User: What is the target, and where does the binder sit on it?

Target sequence: MGKIAIIAEEDLAGFFRVAGLRNAYGVKNAKEAEELLWKLIDRADISVIAITEGLAKDMMDAVREASQRLTPTVITIPGREGPLPEMAAPIMELVKRTVGMEIKL

Starting binder: PSKKELFEEVKKAIKERAKNKIKEMGEIVKDLIKKTDSDFIKEILTIIAVRAAEAQILMAKRLIKEAKEAIEAL

Structure prediction before any mutation:
Amino acid sequence: MGKIAIIAEEDLAGFFRVAGLRNAYGVKNAKEAEELLWKLIDRADISVIAITEGLAKDMMDAVREASQRLTPTVITIPGREGPLPEMAAPIMELVKRTVGMEIKL
Amino acid sequence: PSKKELFEEVKKAIKERAKNKIKEMGEIVKDLIKKTDSDFIKEILTIIAVRAAEAQILMAKRLIKEAKEAIEAL
């Protein structure tokens, strides 16, 4: 029953919350994002922390360090100012396969 | 058990952990996608699922390497 937390610029976080992503947190800059990252990383109910690329580019050392932890999974996502991914259909197929398929290592 | 046998058991457990984490995240994302009509949000959730799966695969590779080194040091 893990949750997804999103760290994003304030306007984008507001948009995520209105669209139904209740664990979207708005910050003003990478310093605030970093402080929030370290608070969220210790929460047992969070499985994934996603950080917008606009913030992550200015806190890469923190993202790299947080990514060493076994849980939660820390990743980056595009922000409004970056290109949206054009891989929606292949990505949706991957998600469907992941639910029912073994991952080869 | 031999070092080789121990490593194979640990590697199997690490791979299973990665599989289970990816499955769990996929189910969470699937449920969230059902709750929104926004194509933009569906795309972000899909990216989250893909990138989280990739991160879990990389974690599994790192844990296997660390397990090999730790067991060889015994």

Advisor: The target is subunit F of the A-type ATP synthase from Candidatus Bathyarchaeota. The site is a largely hydrophobic surface of strands and flanking helices, with a polar edge. The 74-residue minibinder lays two helices against it. All structures and outcomes here are computed predictions, not laboratory measurements. Each mutant carries replacements in the binder and is compared with the baseline, the best design so far.

User: What do Lys23Ile, Val50Met and Ala52Trp do?

Advisor: Predicted affinity decreases. Ala52 only grazes the target, whereas Trp52 presses against target Ser47, Val48 and Thr73. Met50 trades target Leu94 for Ala88 and Ile91, and position 23 has no lasting contact either way. The binder shifts, perhaps to accommodate the added bulk.

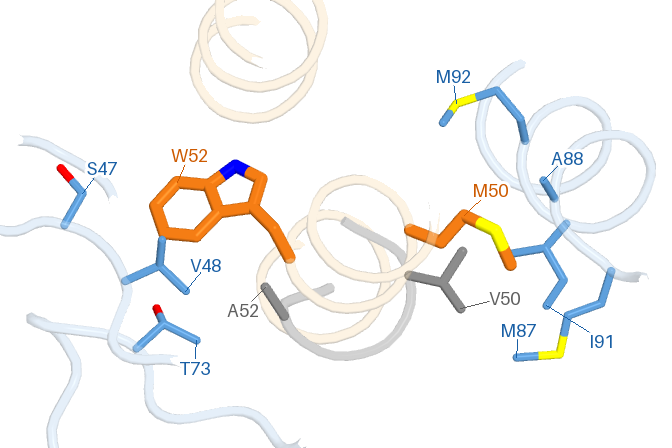
Ala52Trp and Val50Met near target Val48, Thr73 and Ile91, with old side chains gray, new ones orange and target residues blue. These views use one predicted model apiece and draw its polar contacts as dashes; a bond that most other predictions lack is treated as absent in the text.

User: What about Gly26Tyr, Ile41Gln and Ile47Val?

Advisor: This mutant is a poorer predicted binder. Ile41 nestles among target Phe15, Phe16, Ala19 and Leu21; glutamine hydrogen-bonds to the Phe15 backbone but gives up Phe16 and Leu21. Val47 loosens its hold on target Pro78. The pose moves, and although Tyr26 reaches the target's C-terminal tail, the lost hydrophobic contact may matter more.

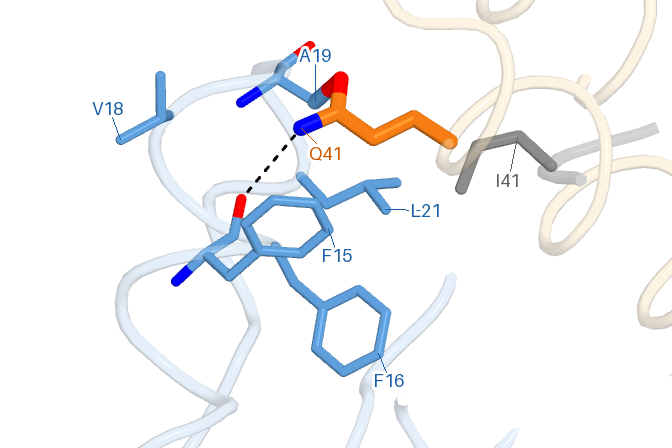
Ile41Gln beside target Phe15, Phe16, Ala19 and Leu21.

User: And Lys23Arg, Ile41Arg and Ile47Met?

Advisor: Predicted affinity decreases sharply. Of its former target partners, position 41 keeps only Ala19, while Met47 leaves target Pro78 for Leu84. Arg23 finds no partner. The binder shifts, and its Ile48 loses target Ala50 and Ile77. A charge probably suits the oily patch around position 41 badly.

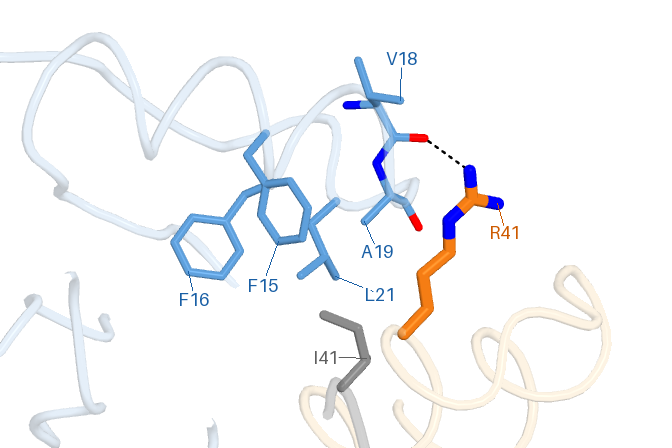
Ile41Arg with target Phe15, Phe16, Ala19 and Leu21.

User: How do Ile22Met, Thr36Trp and Leu45Phe fare?

Advisor: They make a poorer predicted binder. Trp36 gains contact with target Ala19 and Gly20, including a backbone hydrogen bond, and Phe45 retains target Leu21. However, position 22 loses target Ile103, and binder Ile41 loses target Phe16. The larger rings may disturb neighboring packing.

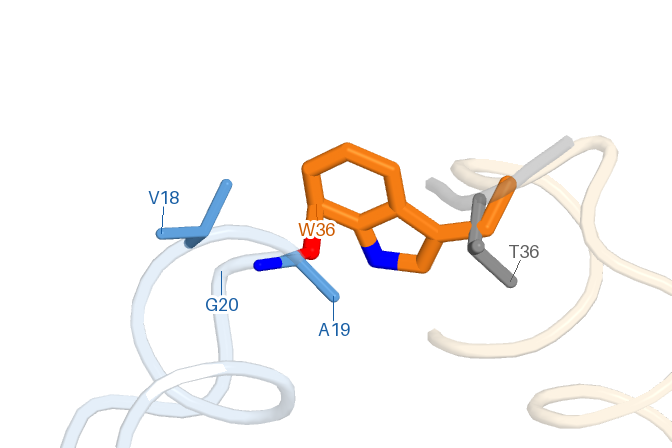
Thr36Trp near target Ala19 and Gly20, with the old binder laid onto the new pose.

User: What happens with Phe40Tyr, Ile41Trp and Val50Met?

Advisor: Predicted affinity decreases. Tyr40 hydrogen-bonds to the backbone of target Gly79 but drops phenylalanine's contacts with target Leu12 and Phe16. Trp41 exchanges target Phe15 for Ile6, and Met50 moves from target Leu94 to Ala88, Ile91 and Met92. Tryptophan may crowd this patch, though its effect is not isolated.

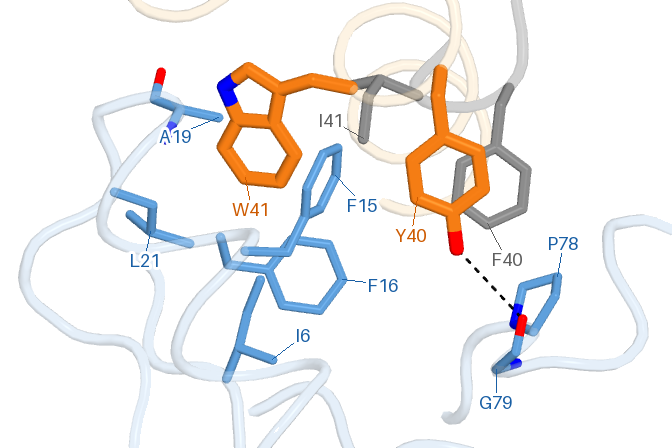
Ile41Trp and Phe40Tyr among target Ile6, Phe15, Phe16 and Gly79.

User: What of Arg17Ile, Leu32Ala and Ile57Met?

Advisor: The result is a poorer predicted binder. Isoleucine cannot make arginine's hydrogen bond to the backbone of target Leu70, Ala32 loses a faint contact with target Ile4, and binder Ile41 loses target Phe15. Met57 settles against target Leu105, apparently without compensating.

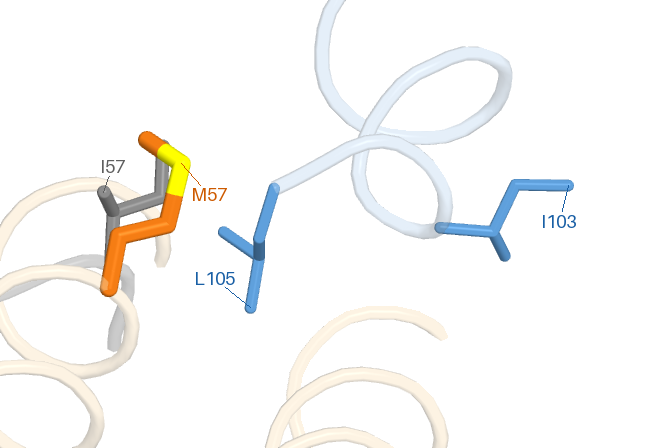
Ile57Met beside target Ile103 and Leu105.

User: How about Lys15Leu, Ile44Phe and Arg51Leu?

Advisor: Predicted affinity decreases. Arg51 forms a salt bridge with target Glu53 and a hydrogen bond to the backbone of target Thr76; leucine offers only nonpolar contact, with target Ile75 and Ile77. Position 15 also loses target Leu105. Phe44 adds target Ile77 and Pro83, but extra packing seems a poor substitute for those polar links.

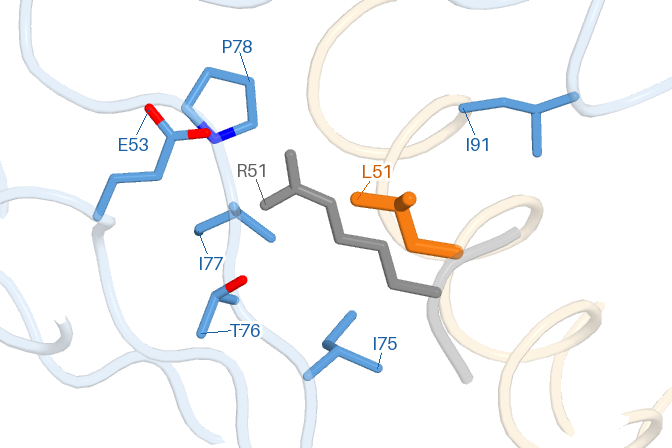
Arg51Leu with target Glu53, Ile75, Thr76 and Ile77.

User: What follows from Lys19Arg, Glu24Thr and Arg62Pro?

Advisor: This is a much poorer predicted binder. Pro62 forfeits the hydrogen bond to the backbone of target Gln68, and binder Arg17 loses its bond to target Leu70. Arg19 stays peripheral, while Thr24 meets target Met1. Proline lacks a backbone amide hydrogen, so it may also distort the second helix.

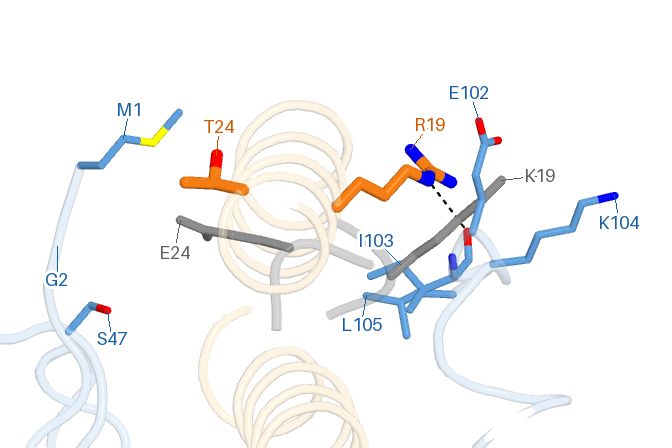
Lys19Arg and Glu24Thr near target Met1, Ser47, Glu102 and Leu105.

User: And Lys23His, Leu45Val and Gln56Leu?

Advisor: Predicted affinity decreases greatly. In the baseline, Leu45 rests on target Leu21, Gln56 hydrogen-bonds to target Thr73, and Lys23 has no regular partner. The mutant cannot be placed reliably on the target, so there are no new contacts to explain the result.

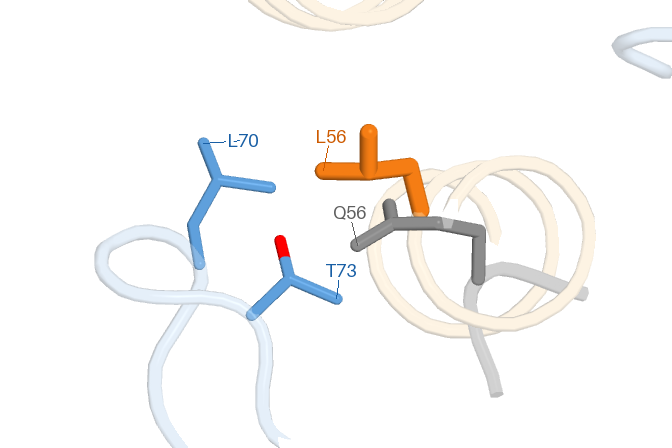
Gln56Leu with target Leu70 and Thr73.

User: What do Phe40Met, Thr46Ile and Gln56Thr give?

Advisor: They give a far poorer predicted binder. Met40 keeps target Phe15 but loses Leu12 and Phe16, Ile46 switches from target Ile91 to Met92, and Thr56 still bonds to target Thr73. Binder Lys21 gains hydrogen bonds while Arg17 and Arg62 lose theirs. Losing the aromatic ring at position 40 plausibly contributes.

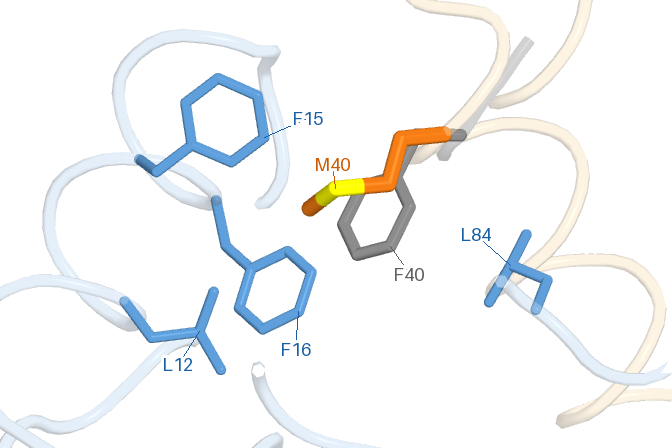
Phe40Met beside target Leu12, Phe15 and Phe16.

User: What about Glu9Lys, Asn20Lys and Thr46Lys?

Advisor: Predicted affinity is essentially unchanged, and the starting design remains the baseline. Positions 9 and 20 have no persistent target contact before or after. Lys46 gives up threonine's contact with target Ile91, which suggests that this contact is dispensable.

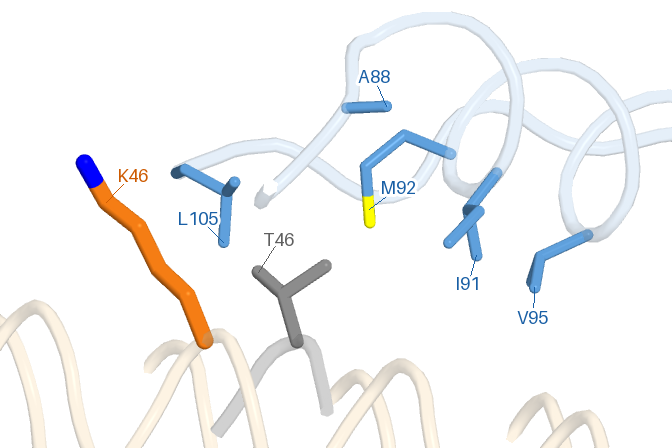
Thr46Lys near target Ala88, Ile91 and Met92.

User: How do Lys21Arg, Lys30Glu and Ile41Val fare?

Advisor: This mutant is a better predicted binder and becomes the baseline, with all three replacements. Val41 keeps isoleucine's target partners, Phe15, Phe16, Ala19 and Leu21, so a smaller branched hydrophobe appears sufficient. Unlike the lysines, Arg21 brushes the target around Ser47 and Thr73, and Glu30 skims target Met92. Binder Met25 gains target Ile4, and binder Glu43 gains target Pro85. No single replacement can be credited.

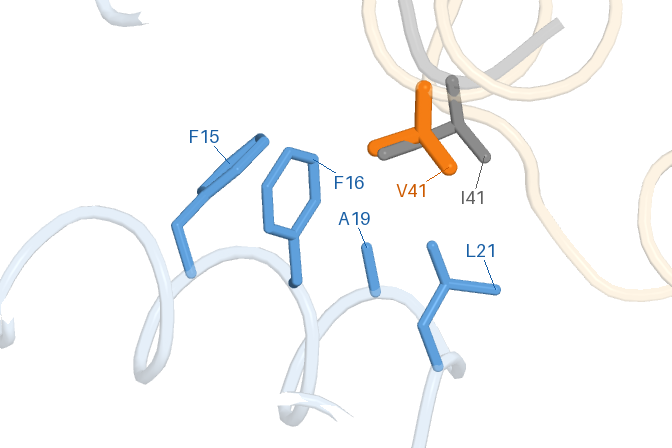
Ile41Val among target Phe15, Phe16, Ala19 and Leu21.

User: What happens with Met25Ile, Leu32Glu and Gln56Glu?

Advisor: Predicted affinity increases, and all three join the baseline. Their own contacts change little: Ile25 keeps target Val48 but not Ile4, Glu32 still lies against target Leu21, and Glu56 still bonds to target Thr73. The gain may be indirect, since binder Arg21 now hydrogen-bonds to target Thr73 and the Ser47 backbone, and binder Ile44 reaches target Ile77. Glu56's negative charge could help position that arginine.

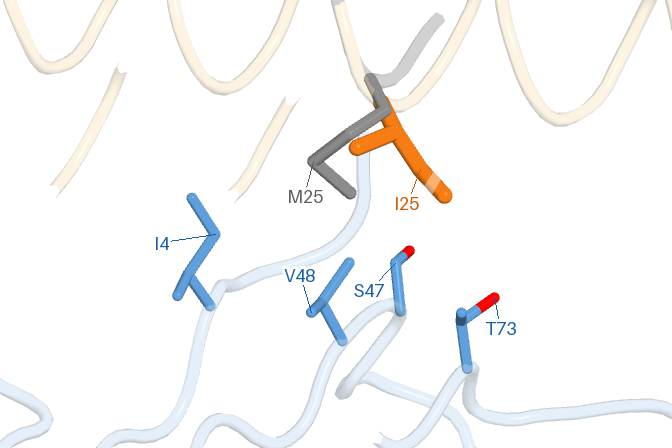
Met25Ile with target Ile4, Ser47, Val48 and Thr73.

User: And Arg21Glu, Asp31Tyr and Glu32Arg?

Advisor: Predicted affinity decreases steeply. Glu21 loses arginine's bonds to target Ser47 and Thr73, probably because a carboxylate cannot stand in as a hydrogen-bond donor. Arg32 leaves target Leu21 and only grazes Gly20, while position 31 stays off the interface.

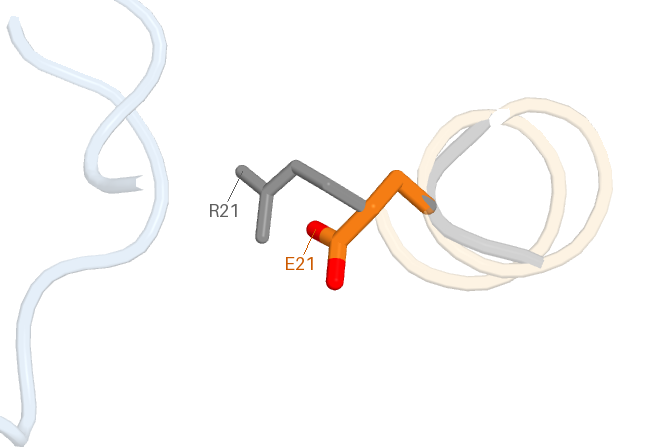
Arg21Glu, with the old binder laid onto the new pose and no target residue close enough to draw.

User: What of Ile28Val, Leu45Gln and Glu56Val?

Advisor: The mutant is a much poorer predicted binder. Val28 retains target Ile4 but no longer reaches Met1 or Gly2. Gln45 sets a polar amide against target Leu21, and Val56 trades the bond to target Thr73 for contact with Leu70. Mismatched polarity at both positions may contribute, as may the hydrogen bonds lost by binder Arg17 and Thr36.

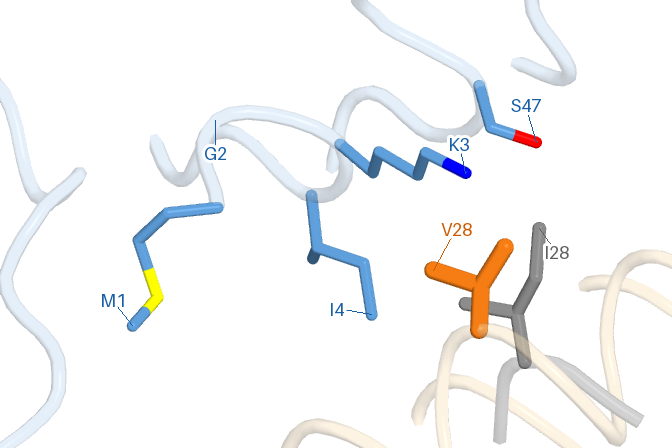
Ile28Val beside target Met1, Gly2 and Ile4.

User: What do Arg17Ser, Glu24Leu and Arg51Val do?

Advisor: They cause a large decrease in predicted affinity. Ser17 loses target Leu70, and Leu24 cannot hydrogen-bond to target Ser47. Val51 keeps target Ile75 but not the links to Glu53 and Thr76. Binder Arg21 loses its hydrogen bonds too, so widespread loss of polar anchoring is the likely cause.

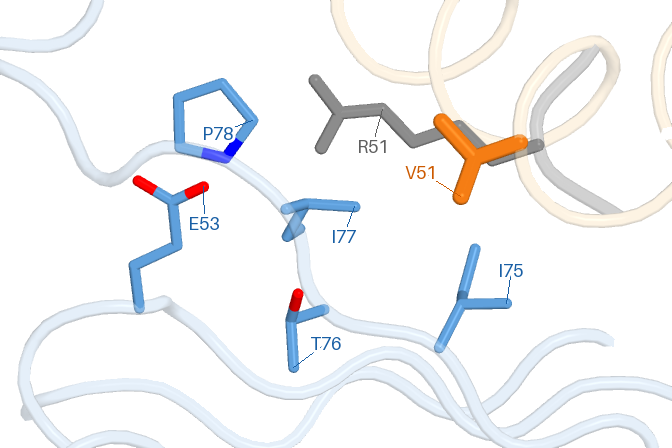
Arg51Val near target Glu53, Ile75 and Thr76.

User: How about Lys15Ile, Ile25Tyr and Arg51Leu?

Advisor: That combination is a far poorer predicted binder. Tyr25 keeps target Val48 and adds a bond to Thr73, but Ile15 loses target Leu105, and Leu51 retains only target Ile75. Binder Ile44 also slips off target Ile77 and Pro78. The missing salt bridge at position 51 is again a plausible contributor.

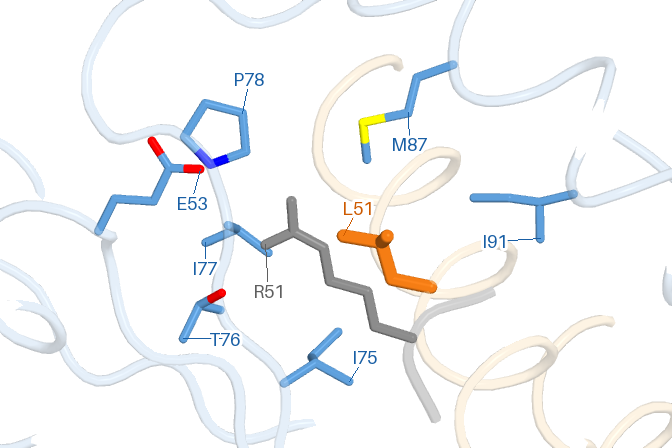
Arg51Leu beside target Glu53, Ile75, Thr76 and Pro78.

User: What follows from Arg21Lys, Glu32Leu and Phe40Tyr?

Advisor: Predicted affinity stays about level, so the baseline stands. Lys21 bonds to the backbone of target Leu70 in place of Ser47 and Thr73. Leu32 keeps target Leu21 and adds Ile4. Tyr40 holds target Phe15 and Phe16 and adds a bond to the Gly79 backbone. Preserving a positive donor and an aromatic ring may be why little changes.

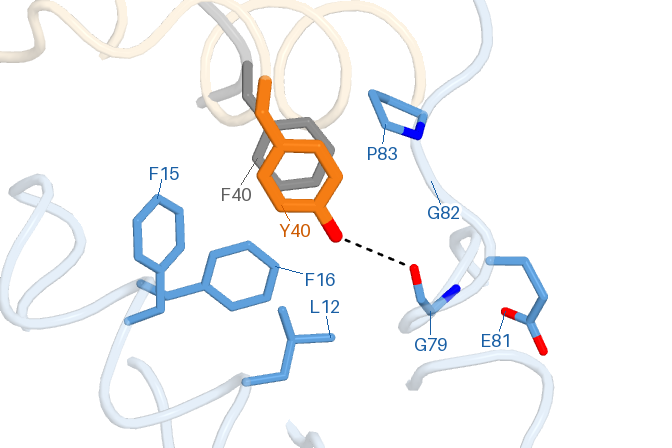
Phe40Tyr with target Phe15, Phe16 and Gly79.

User: And Arg17Val, Arg51Val and Glu56Ser?

Advisor: Predicted affinity decreases greatly. Val17 and Ser56 only skim target Leu70 and Thr73, respectively, where the longer side chains form hydrogen bonds. Val51 stays on target Ile75 but loses Glu53 and Thr76. These short side chains seem to lack the reach or chemistry for the polar contacts.

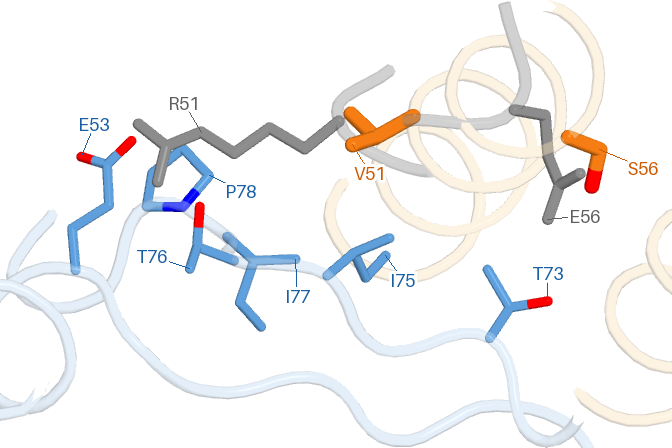
Arg51Val and Glu56Ser near target Glu53, Thr73, Ile75 and Thr76.

User: Which design is best overall?

Advisor: It is the baseline carrying Lys21Arg, Met25Ile, Lys30Glu, Leu32Glu, Ile41Val and Gln56Glu. It is a far better predicted binder than the start, and its interface is modelled with confidence.

Final binder: PSKKELFEEVKKAIKERAKNRIKEIGEIVEDEIKKTDSDFVKEILTIIAVRAAEAEILMAKRLIKEAKEAIEAL

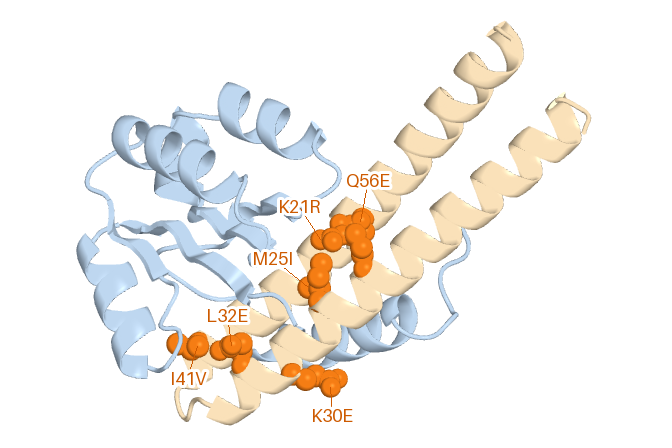
The whole final complex, with the target pale blue, the binder pale orange and side chains that differ from the start as orange spheres.

User: What does this target want from a binder?

Advisor: The predictions favor a hydrophobic center on the binder's second helix. That means an aromatic ring at position 40 against target Phe15 and Phe16, a compact branched side chain at 41, and leucine at 45 against target Leu21. Isoleucines at 44, 47 and 48 together cover target Ile4, Ile75, Ile77 and Pro78. On the first helix, Ile25 meets target Val48 and Ile28 meets the target's N-terminus.

Around that center, they favor long polar side chains. Binder Arg51 pairs with target Glu53 and Thr76, and every mutant lacking it is a poorer predicted binder. Arg17 and Arg62 hold the target backbone at Leu70 and Gln68, while a positive donor at 21 and glutamate at 56 engage the region around target Thr73.

They disfavor polar or bulky residues at 41, proline within the second helix, and trading polar anchors for extra hydrophobic contact. Because the replacements come in groups, each preference for a single position remains an inference.